Client: My target is a cupin type-2 domain-containing protein, with this sequence: MLTGLHGEKMMMALNATLPGHTVPLHSHPHEQVGMVYAGKAALRIGDEERTVQKGDFYRIPANTPHSDTCVGDEPFVMLDIFYPVREDFIEKFKRVP

My starting design is a 63-residue minibinder: MSEELKKKVEEKIAKLYEKILKITSNDPFANKSPEEAFIDAMEVLEILYEIYKLIKDDDFEIN

Computed backbone of the complex, before any changes:
Amino acid sequence: MLTGLHGEKMMMALNATLPGHTVPLHSHPHEQVGMVYAGKAALRIGDEERTVQKGDFYRIPANTPHSDTCVGDEPFVMLDIFYPVREDFIEKFKRVP
Amino acid sequence: MSEELKKKVEEKIAKLYEKILKITSNDPFANKSPEEAFIDAMEVLEILYEIYKLIKDDDFEIN
Repeated sequence: MLTGLHGEKMMMALNATLPGHTVPLHSHPHEQVGMVYAGKAALRIGDEERTVQKGDFYRIPANTPHSDTCVGDEPFVMLDIFYPVREDFIEKFKRVP
Repeated sequence: MSEELKKKVEEKIAKLYEKILKITSNDPFANKSPEEAFIDAMEVLEILYEIYKLIKDDDFEIN
């Protein structure tokens, strides 16, 4: 699940990973910071991995490989801020009011 | 969302971005004490509430 809002330069998104699922290792040129809104995951940033949970914060610099695996029985929900705007996400936001 | 509202919302998003950058300045996982983590969460929630209010008030005024 992916929803959010954006201005001209910055985007804020809620992104959910379902129990038992993994967002595979990937990178993008957009800087990303955020917090865990709900759930728990094994979050990898670069070469470091930690279990993160509700209330934890993180920073993913531009072009840094990262991945997450939802752990436990609840969805892992990230509240992310991207700079610059993720243009590839804008159309996806219109699917979820 | 009007251009004026988008600009106001983006200013708050930028404020939130800078706050989280500061929280994670020493460690990408923000490795802090429980007390410090609670204060950080409270400040972030305050900014999120400001964003919520901007969007909600715009919807109210459109009525």

How does it sit on the target?

Consultant: All structures and binding outcomes here are computed, with no experiment behind them. The binder lays two helices across the target's strands. In the first, Glu10 hydrogen-bonds to the backbone of target Glu8, Lys9 and Met10, while Ile13, Leu16, Tyr17 and Ile20 cover a hydrophobic surface that includes target Met10, Val33 and Ile81. In the connecting loop, Phe29 rests among target Leu43, Ile45 and Val52. The second helix sets Val44 against target Phe57, and Leu48 and Ile51 against target Met12. This design is our first parent sequence.

Client: Does the variant with Y17D, I20V, T24H and N31S bind less or more avidly than the parent sequence?

Consultant: Far less avidly, by prediction. No reliable placement emerges. In the parent, Tyr17 covers target Met10, Val33, Ile81 and Tyr83 and hydrogen-bonds to target Glu31. Aspartate would bring negative charge to that greasy patch and its neighboring acid, and Val20 would offer less bulk against target Phe57. Both are plausible costs, but the four replacements cannot be separated.

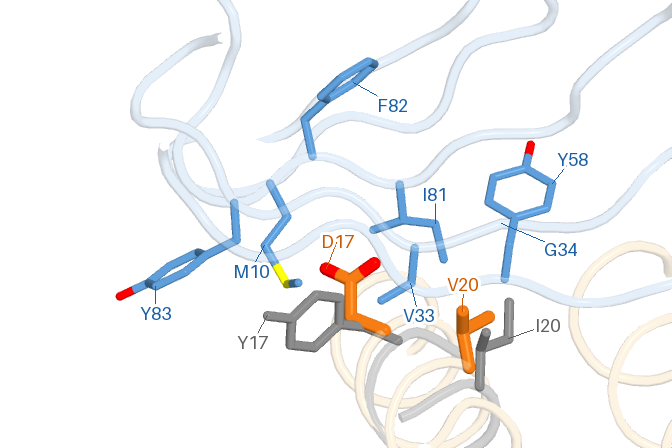
Y17D and I20V are laid onto the parent's pose, with old side chains gray, new ones orange and target residues, including Met10, Val33 and Ile81, blue. In every panel, a dashed line is a polar contact in that particular model; the text follows the consensus of the predictions, so the two can differ.

Client: Is combining K6R, I23V, V44I and D59G harmful or helpful?

Consultant: Harmful, the predictions suggest. Arg6 gains hydrogen bonds to target His6, Ile44 adds target Met35, and position 59 stays off the target. Val23 and Ile44 both still touch target Phe57. The contacts don't explain the decline, and the parent stays.

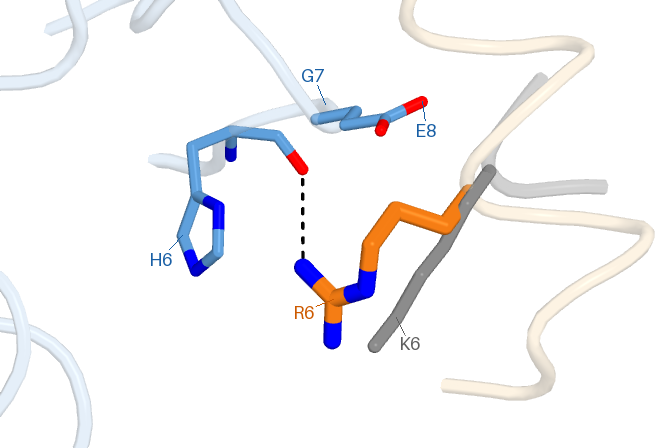
K6R is shown with target His6, Gly7 and Glu8.

Client: I'm thinking about D27L. Is it worth it?

Consultant: Probably, yes: a gain in binding is predicted. In the binder's loop, Asp27 forms a salt bridge with target Arg50 but lies near the like charge of target Glu48. Leucine only grazes target Arg59, so the benefit may come from relieving repulsion. Nearby, binder Ala30 gains backbone hydrogen bonds to target Arg50 and Phe57, although binder Thr24 loses its bond to target Arg59. D27L joins the parent sequence.

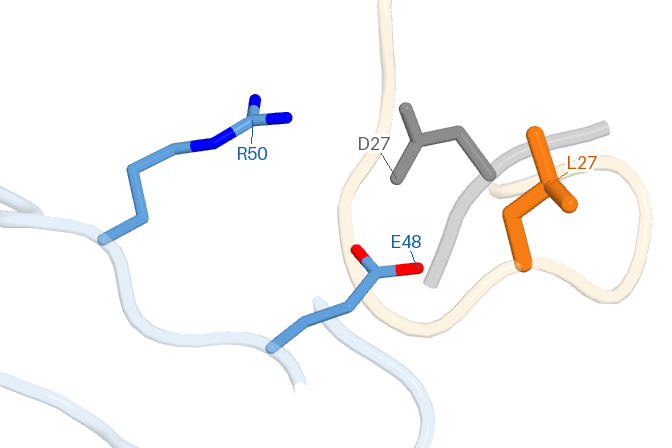
D27L is shown with target Glu48 and Arg50.

Client: Tell me plainly whether P28T helps or harms binding.

Consultant: It harms predicted binding severely. Binder Pro28 rests on target Ile45 and Glu48, and its backbone hydrogen-bonds to that of target Arg59. The variant has no dependable pose. Proline restricts the backbone, so this parent may rely on it to shape the loop.

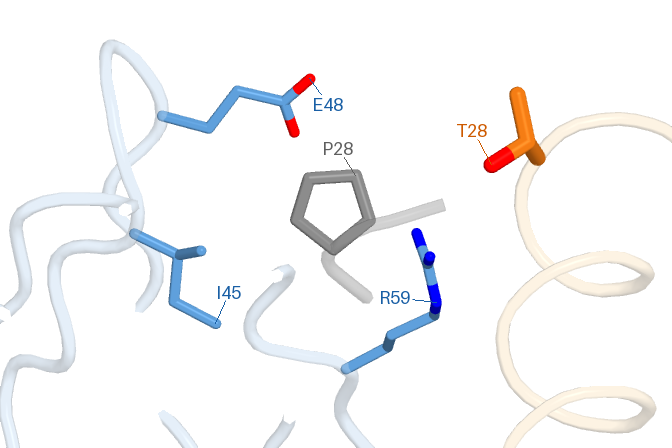
P28T is laid onto the parent's pose beside target Ile45, Glu48 and Arg59.

Client: Evaluate Y17L against the parent sequence.

Consultant: It is expected to underperform. Leucine keeps the first helix in touch with target Met10, Val33 and Ile81, but loses target Tyr83 and the hydrogen bond to target Glu31. Tyrosine's reach and hydroxyl seem to supply something that hydrophobicity alone does not, so Tyr17 stays.

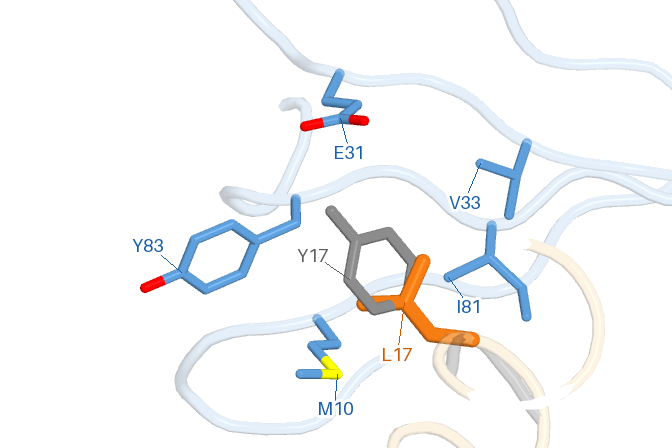
Y17L is shown with target Met10, Glu31, Val33, Ile81 and Tyr83.

Client: What is the expected outcome of L16R, L21I, P28R and I55K together?

Consultant: Binding is predicted to be greatly impaired. No convincing complex forms. Binder Leu16 and Ile55 normally touch target Ile81 and Leu5, respectively, which are poor partners for charged groups. Arg28 would also remove the proline and put positive charge near target Arg59. Any of these could contribute.

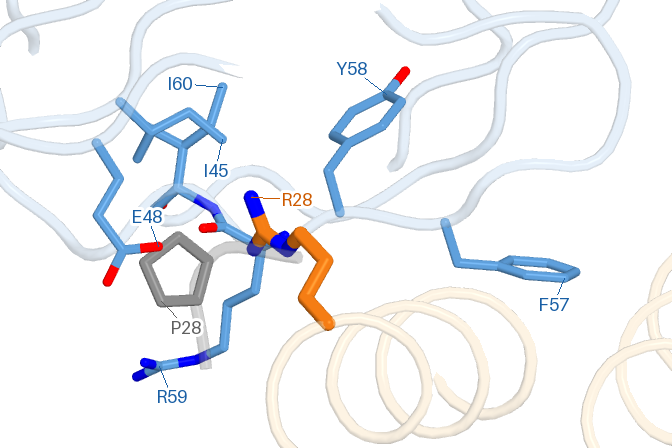
P28R is laid onto the parent's pose near target Ile45, Glu48 and Arg59.

Client: Does the A37K variant bind less or more avidly?

Consultant: More avidly, as modelled. Ala37, in the binder's second helix, makes no lasting contact, whereas lysine reaches target Asp56 and forms a salt bridge. Binder Ala30 also settles against target Phe57. The added charge pairing probably explains the gain, and A37K is carried forward.

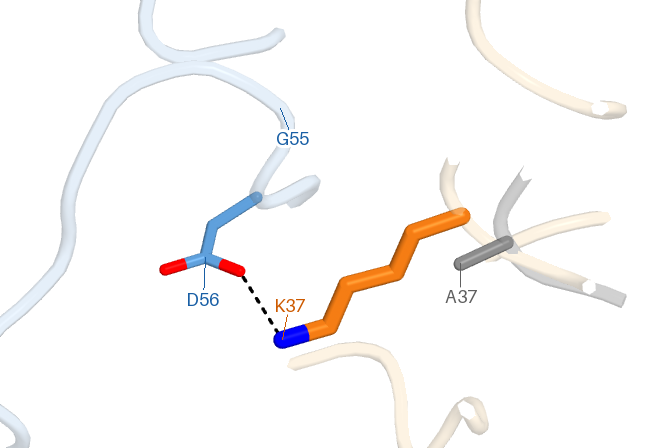
A37K is shown with target Gly55 and Asp56.

Client: Is I62L harmful or helpful?

Consultant: Neither, by prediction. Position 62 lies in the binder's tail, where neither side chain steadily engages the target. The parent keeps isoleucine.

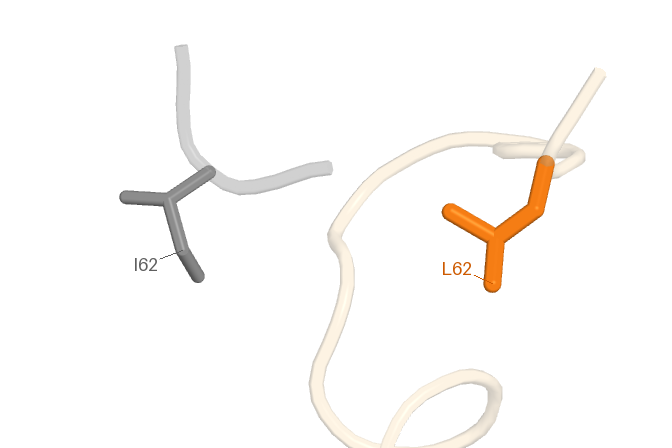
I62L is shown with the old binder laid onto the new pose and no target residue close enough to draw.

Client: Would L16I, Y17K, P28F and I62L together be worth it?

Consultant: Probably not; binding is predicted to fall sharply. The variant cannot be placed with confidence. Lys17 would exchange an aromatic ring for a charge beside target Val33 and Ile81, and Phe28 might crowd the loop against target Ile45 and Glu48. The blame cannot be pinned on one replacement.

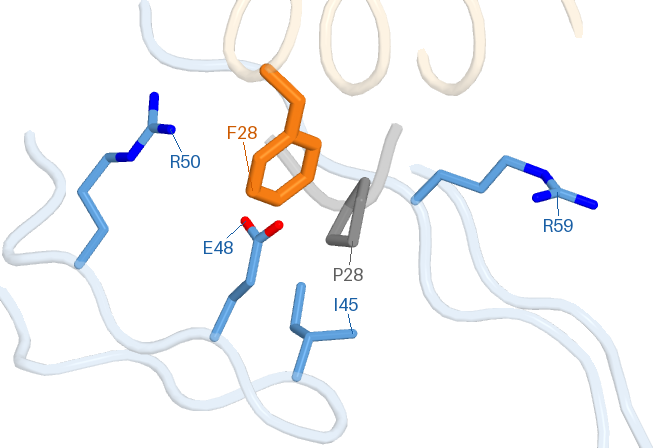
P28F is laid onto the parent's pose beside target Ile45, Glu48, Arg50 and Arg59.

Client: Plainly, does K6R alone help or harm?

Consultant: Neither, really, in the predictions. Binder Lys6 has no stable partner, while arginine lies against target His6 and Gly7 and hydrogen-bonds to the histidine's backbone and side chain. Such bonds may only repay the cost of shedding water and ordering a flexible side chain. The parent is unchanged.

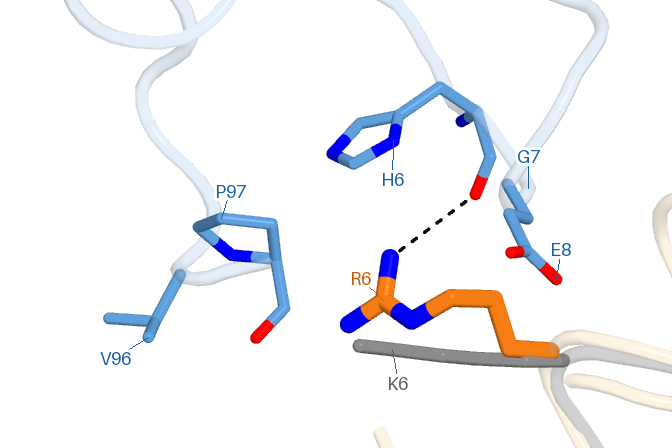
K6R is shown with target His6, Gly7, Glu8, Val96 and Pro97.

Client: How does L48Y compare with the parent sequence?

Consultant: It is expected to match it. Tyrosine covers target Met12 and Leu79 from the second helix, as leucine does. Binder Leu45 picks up target Met35 and Tyr37, and binder Ala14 meets target Met10. There seems to be room for a ring without a clear reward, so Leu48 stays.

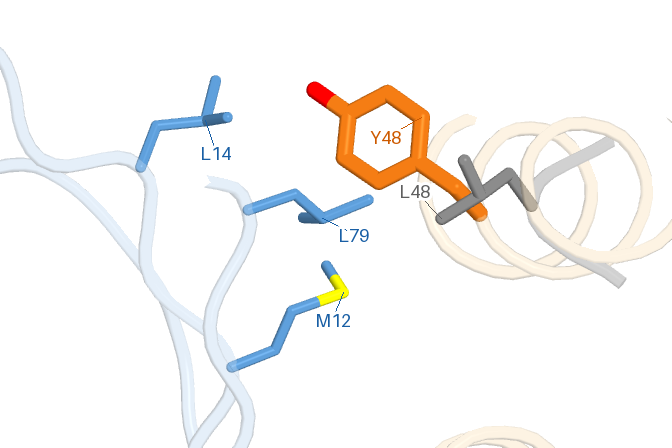
L48Y is shown with target Met12, Leu14 and Leu79.

Client: Report the expected outcome of L48F.

Consultant: Predicted binding is comparable to the parent's. Phenylalanine also covers target Met12 and Leu79, with the same gains elsewhere, though binder Glu10 loses its packing against target Met10. The site appears to accept several large, mostly nonpolar shapes. Again the parent stands.

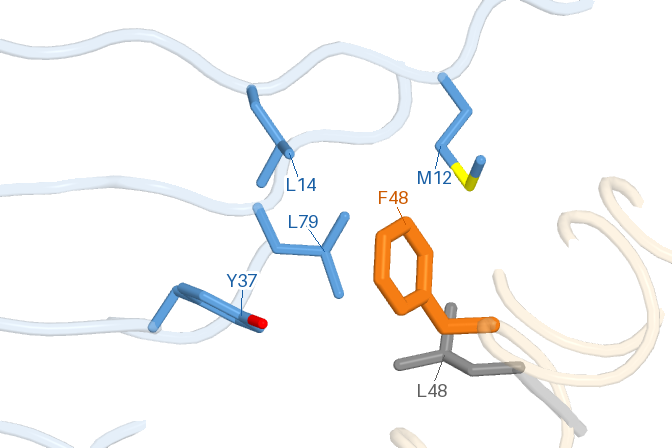
L48F is shown with target Met12, Leu14, Tyr37 and Leu79.

Client: Does a variant with K6R, P28T, L48Y and F60Y bind less or more avidly?

Consultant: More avidly, by prediction. Arg6 hydrogen-bonds to target His6, Tyr48 covers target Met12 and Leu79, and position 60 remains off the interface. Thr28 preserves proline's packing and backbone bond while adding a hydrogen bond to target Glu48. Binder Ile13 also gains target His6 and Met11, and binder Phe29 gains target Tyr58.

Singly, K6R and L48Y look neutral, and P28T looks very damaging in a parent lacking Lys37. Perhaps threonine works once other contacts hold the binder in place, but no one replacement earns the credit. All four enter the parent sequence.

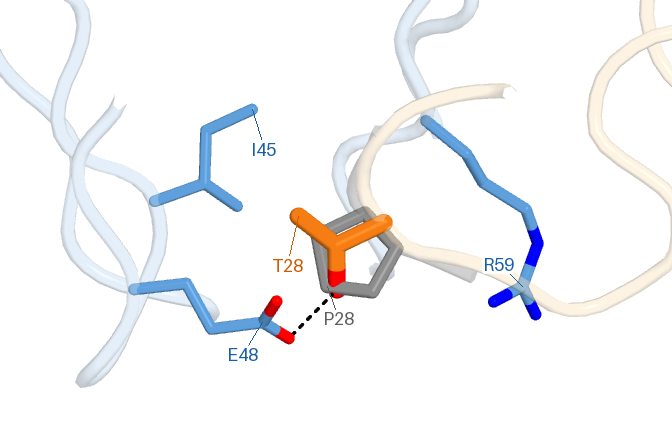
P28T is shown with target Ile45, Glu48 and Arg59.

Client: Is A30S harmful or helpful?

Consultant: Harmful, as computed. Ala30, in the binder's loop, touches target Phe57 and pairs with its backbone. Serine keeps both interactions and adds hydrogen bonds to that backbone and to target Arg50. The contacts alone don't account for the loss; burying a hydroxyl may cost more than the bonds return. Alanine stays.

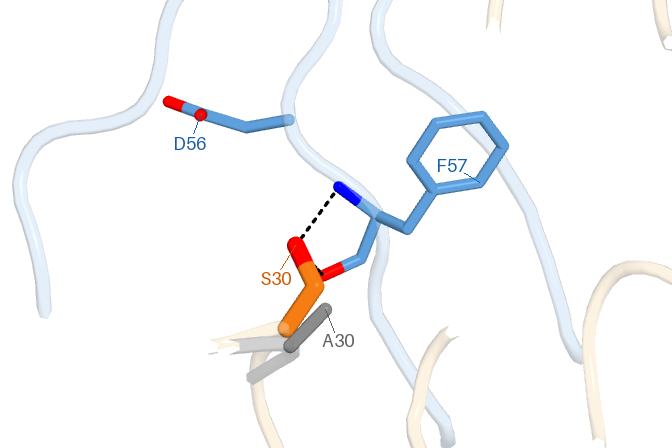
A30S is shown with target Asp56 and Phe57.

Client: Is D59G worth making by itself?

Consultant: Not for binding; no change is expected. Neither residue holds on to the target from this spot late in the second helix, though binder Ile62 now touches target Leu5. Since K6R also looks neutral alone, suspicion for their earlier joint decline shifts toward I23V or V44I, although the parents differ.

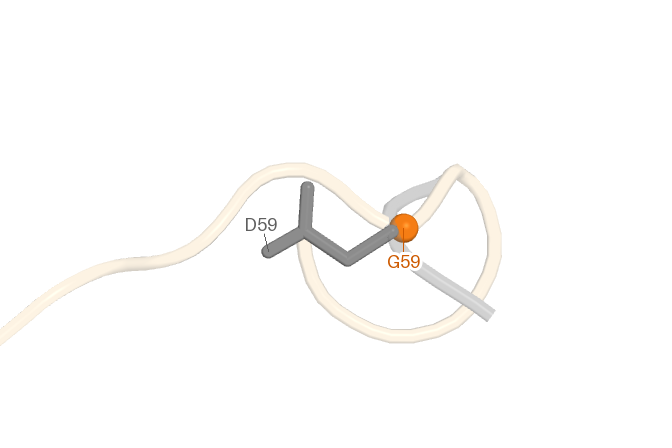
D59G is shown with no target residue near enough to draw.

Client: Tell me plainly whether N26G helps or harms.

Consultant: Neither, according to the prediction. Asn26 in the binder's loop merely brushes target Arg59, so glycine presumably has little to lose by giving up that contact. The parent stays.

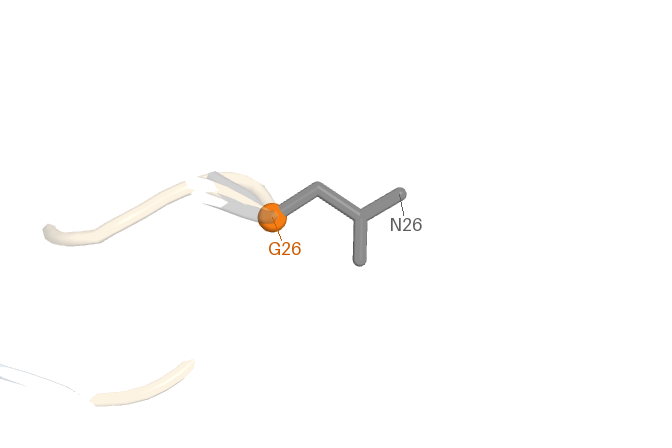
N26G is shown without target residues, as none is close enough.

Client: Evaluate E10V, I13Y, K37R and I51W together.

Consultant: The variant is predicted to underperform by a wide margin. It finds no trustworthy pose. Valine cannot reproduce Glu10's hydrogen bonds to the target's loop backbone. Tyr13 and Trp51 could crowd target Met12, which both original isoleucines touch, while Arg37 at least retains the charge that suits target Asp56. Their separate effects are unknown.

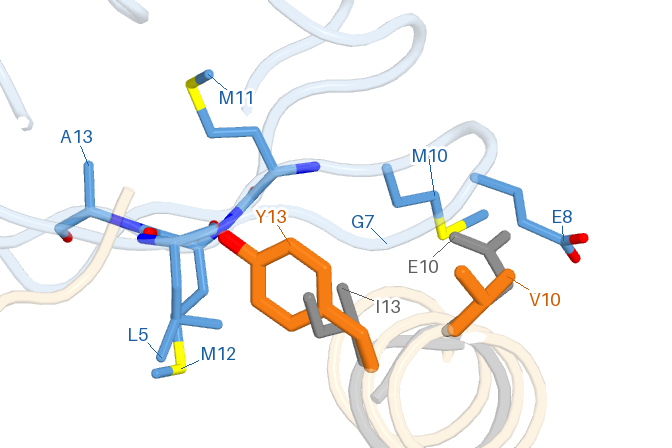
I13Y and E10V are laid onto the parent's pose near target Gly7, Glu8, Met10 and Met12.

Client: What is expected of I62L in the current parent sequence?

Consultant: Comparable binding is predicted. Ile62 has no regular partner, and leucine only skims target Val96, probably too lightly to matter. It is not adopted.

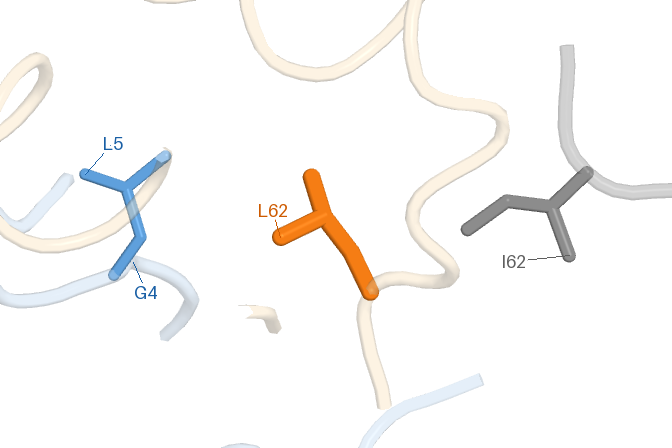
I62L is shown near target Gly4 and Leu5, with the old binder laid onto the new pose.

Client: Does the M1S variant bind less or more avidly?

Consultant: Far less avidly, as modelled. Binder Met1 scarcely meets target His6, and serine makes no persistent contact. Binder Glu10 loses packing against target Glu8, as does binder Ile13 against target Met11, but these small shifts don't explain so large a drop. Met1 stays.

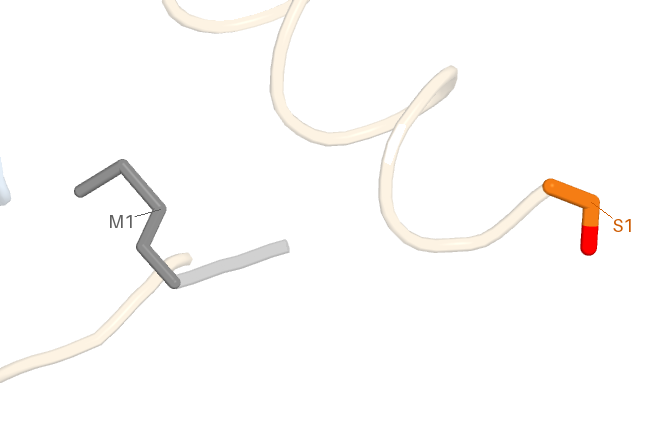
M1S is shown with the old binder laid onto the new pose and no target residue within drawing range.

Client: Which design is best overall?

Consultant: The one carrying K6R, D27L, P28T, A37K, L48Y and F60Y: MSEELRKKVEEKIAKLYEKILKITSNLTFANKSPEEKFIDAMEVLEIYYEIYKLIKDDDYEIN

Its interface is confidently modelled, and its predicted binding is far better than the starting design's.

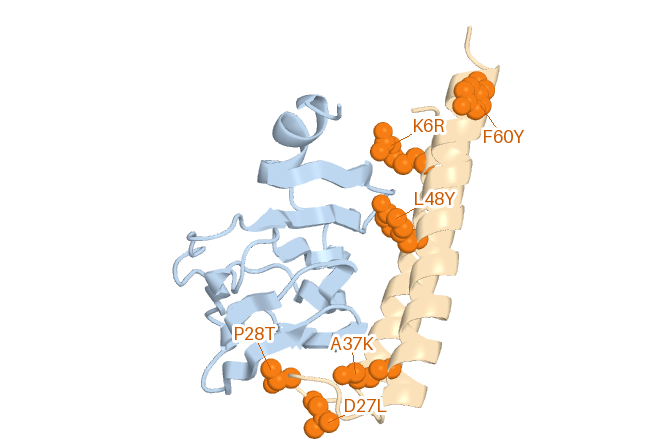
The whole final complex is shown with the target pale blue, the binder pale orange and side chains that differ from the start as orange spheres.

Client: What does this target want from a binder?

Consultant: The predictions favor a hydrophobic face with well-placed polar partners. Binder Ile13, Leu16, Ile20, Ile23, Val44, Ile51 and Ile55 cover the surface around target Leu5, Met12, Val33, Phe57 and Ile81, and binder position 48 accepts leucine, phenylalanine or tyrosine. Binder position 17 prefers tyrosine to leucine, probably because it both packs and reaches target Glu31. The best design keeps Glu10 against the target's loop backbone and adds a positive Lys37 opposite target Asp56.

In the binder's loop, they favor leucine over aspartate at 27 and alanine over serine at 30, with Phe29 nestled against target Leu43, Ile45 and Val52. Binder position 28 pairs with the backbone of target Arg59 and takes proline or, only in some company, threonine. Replacements tried at binder positions 26, 59 and 62 matter little alone, whereas Met1 is worth keeping for reasons that remain unclear.

The predictions discourage combinations that bring charge onto the hydrophobic face, or that remove Glu10 while enlarging Ile13 and Ile51. They also caution against adding a hydrogen bond for its own sake, or assuming that a replacement behaves alike in every parent sequence.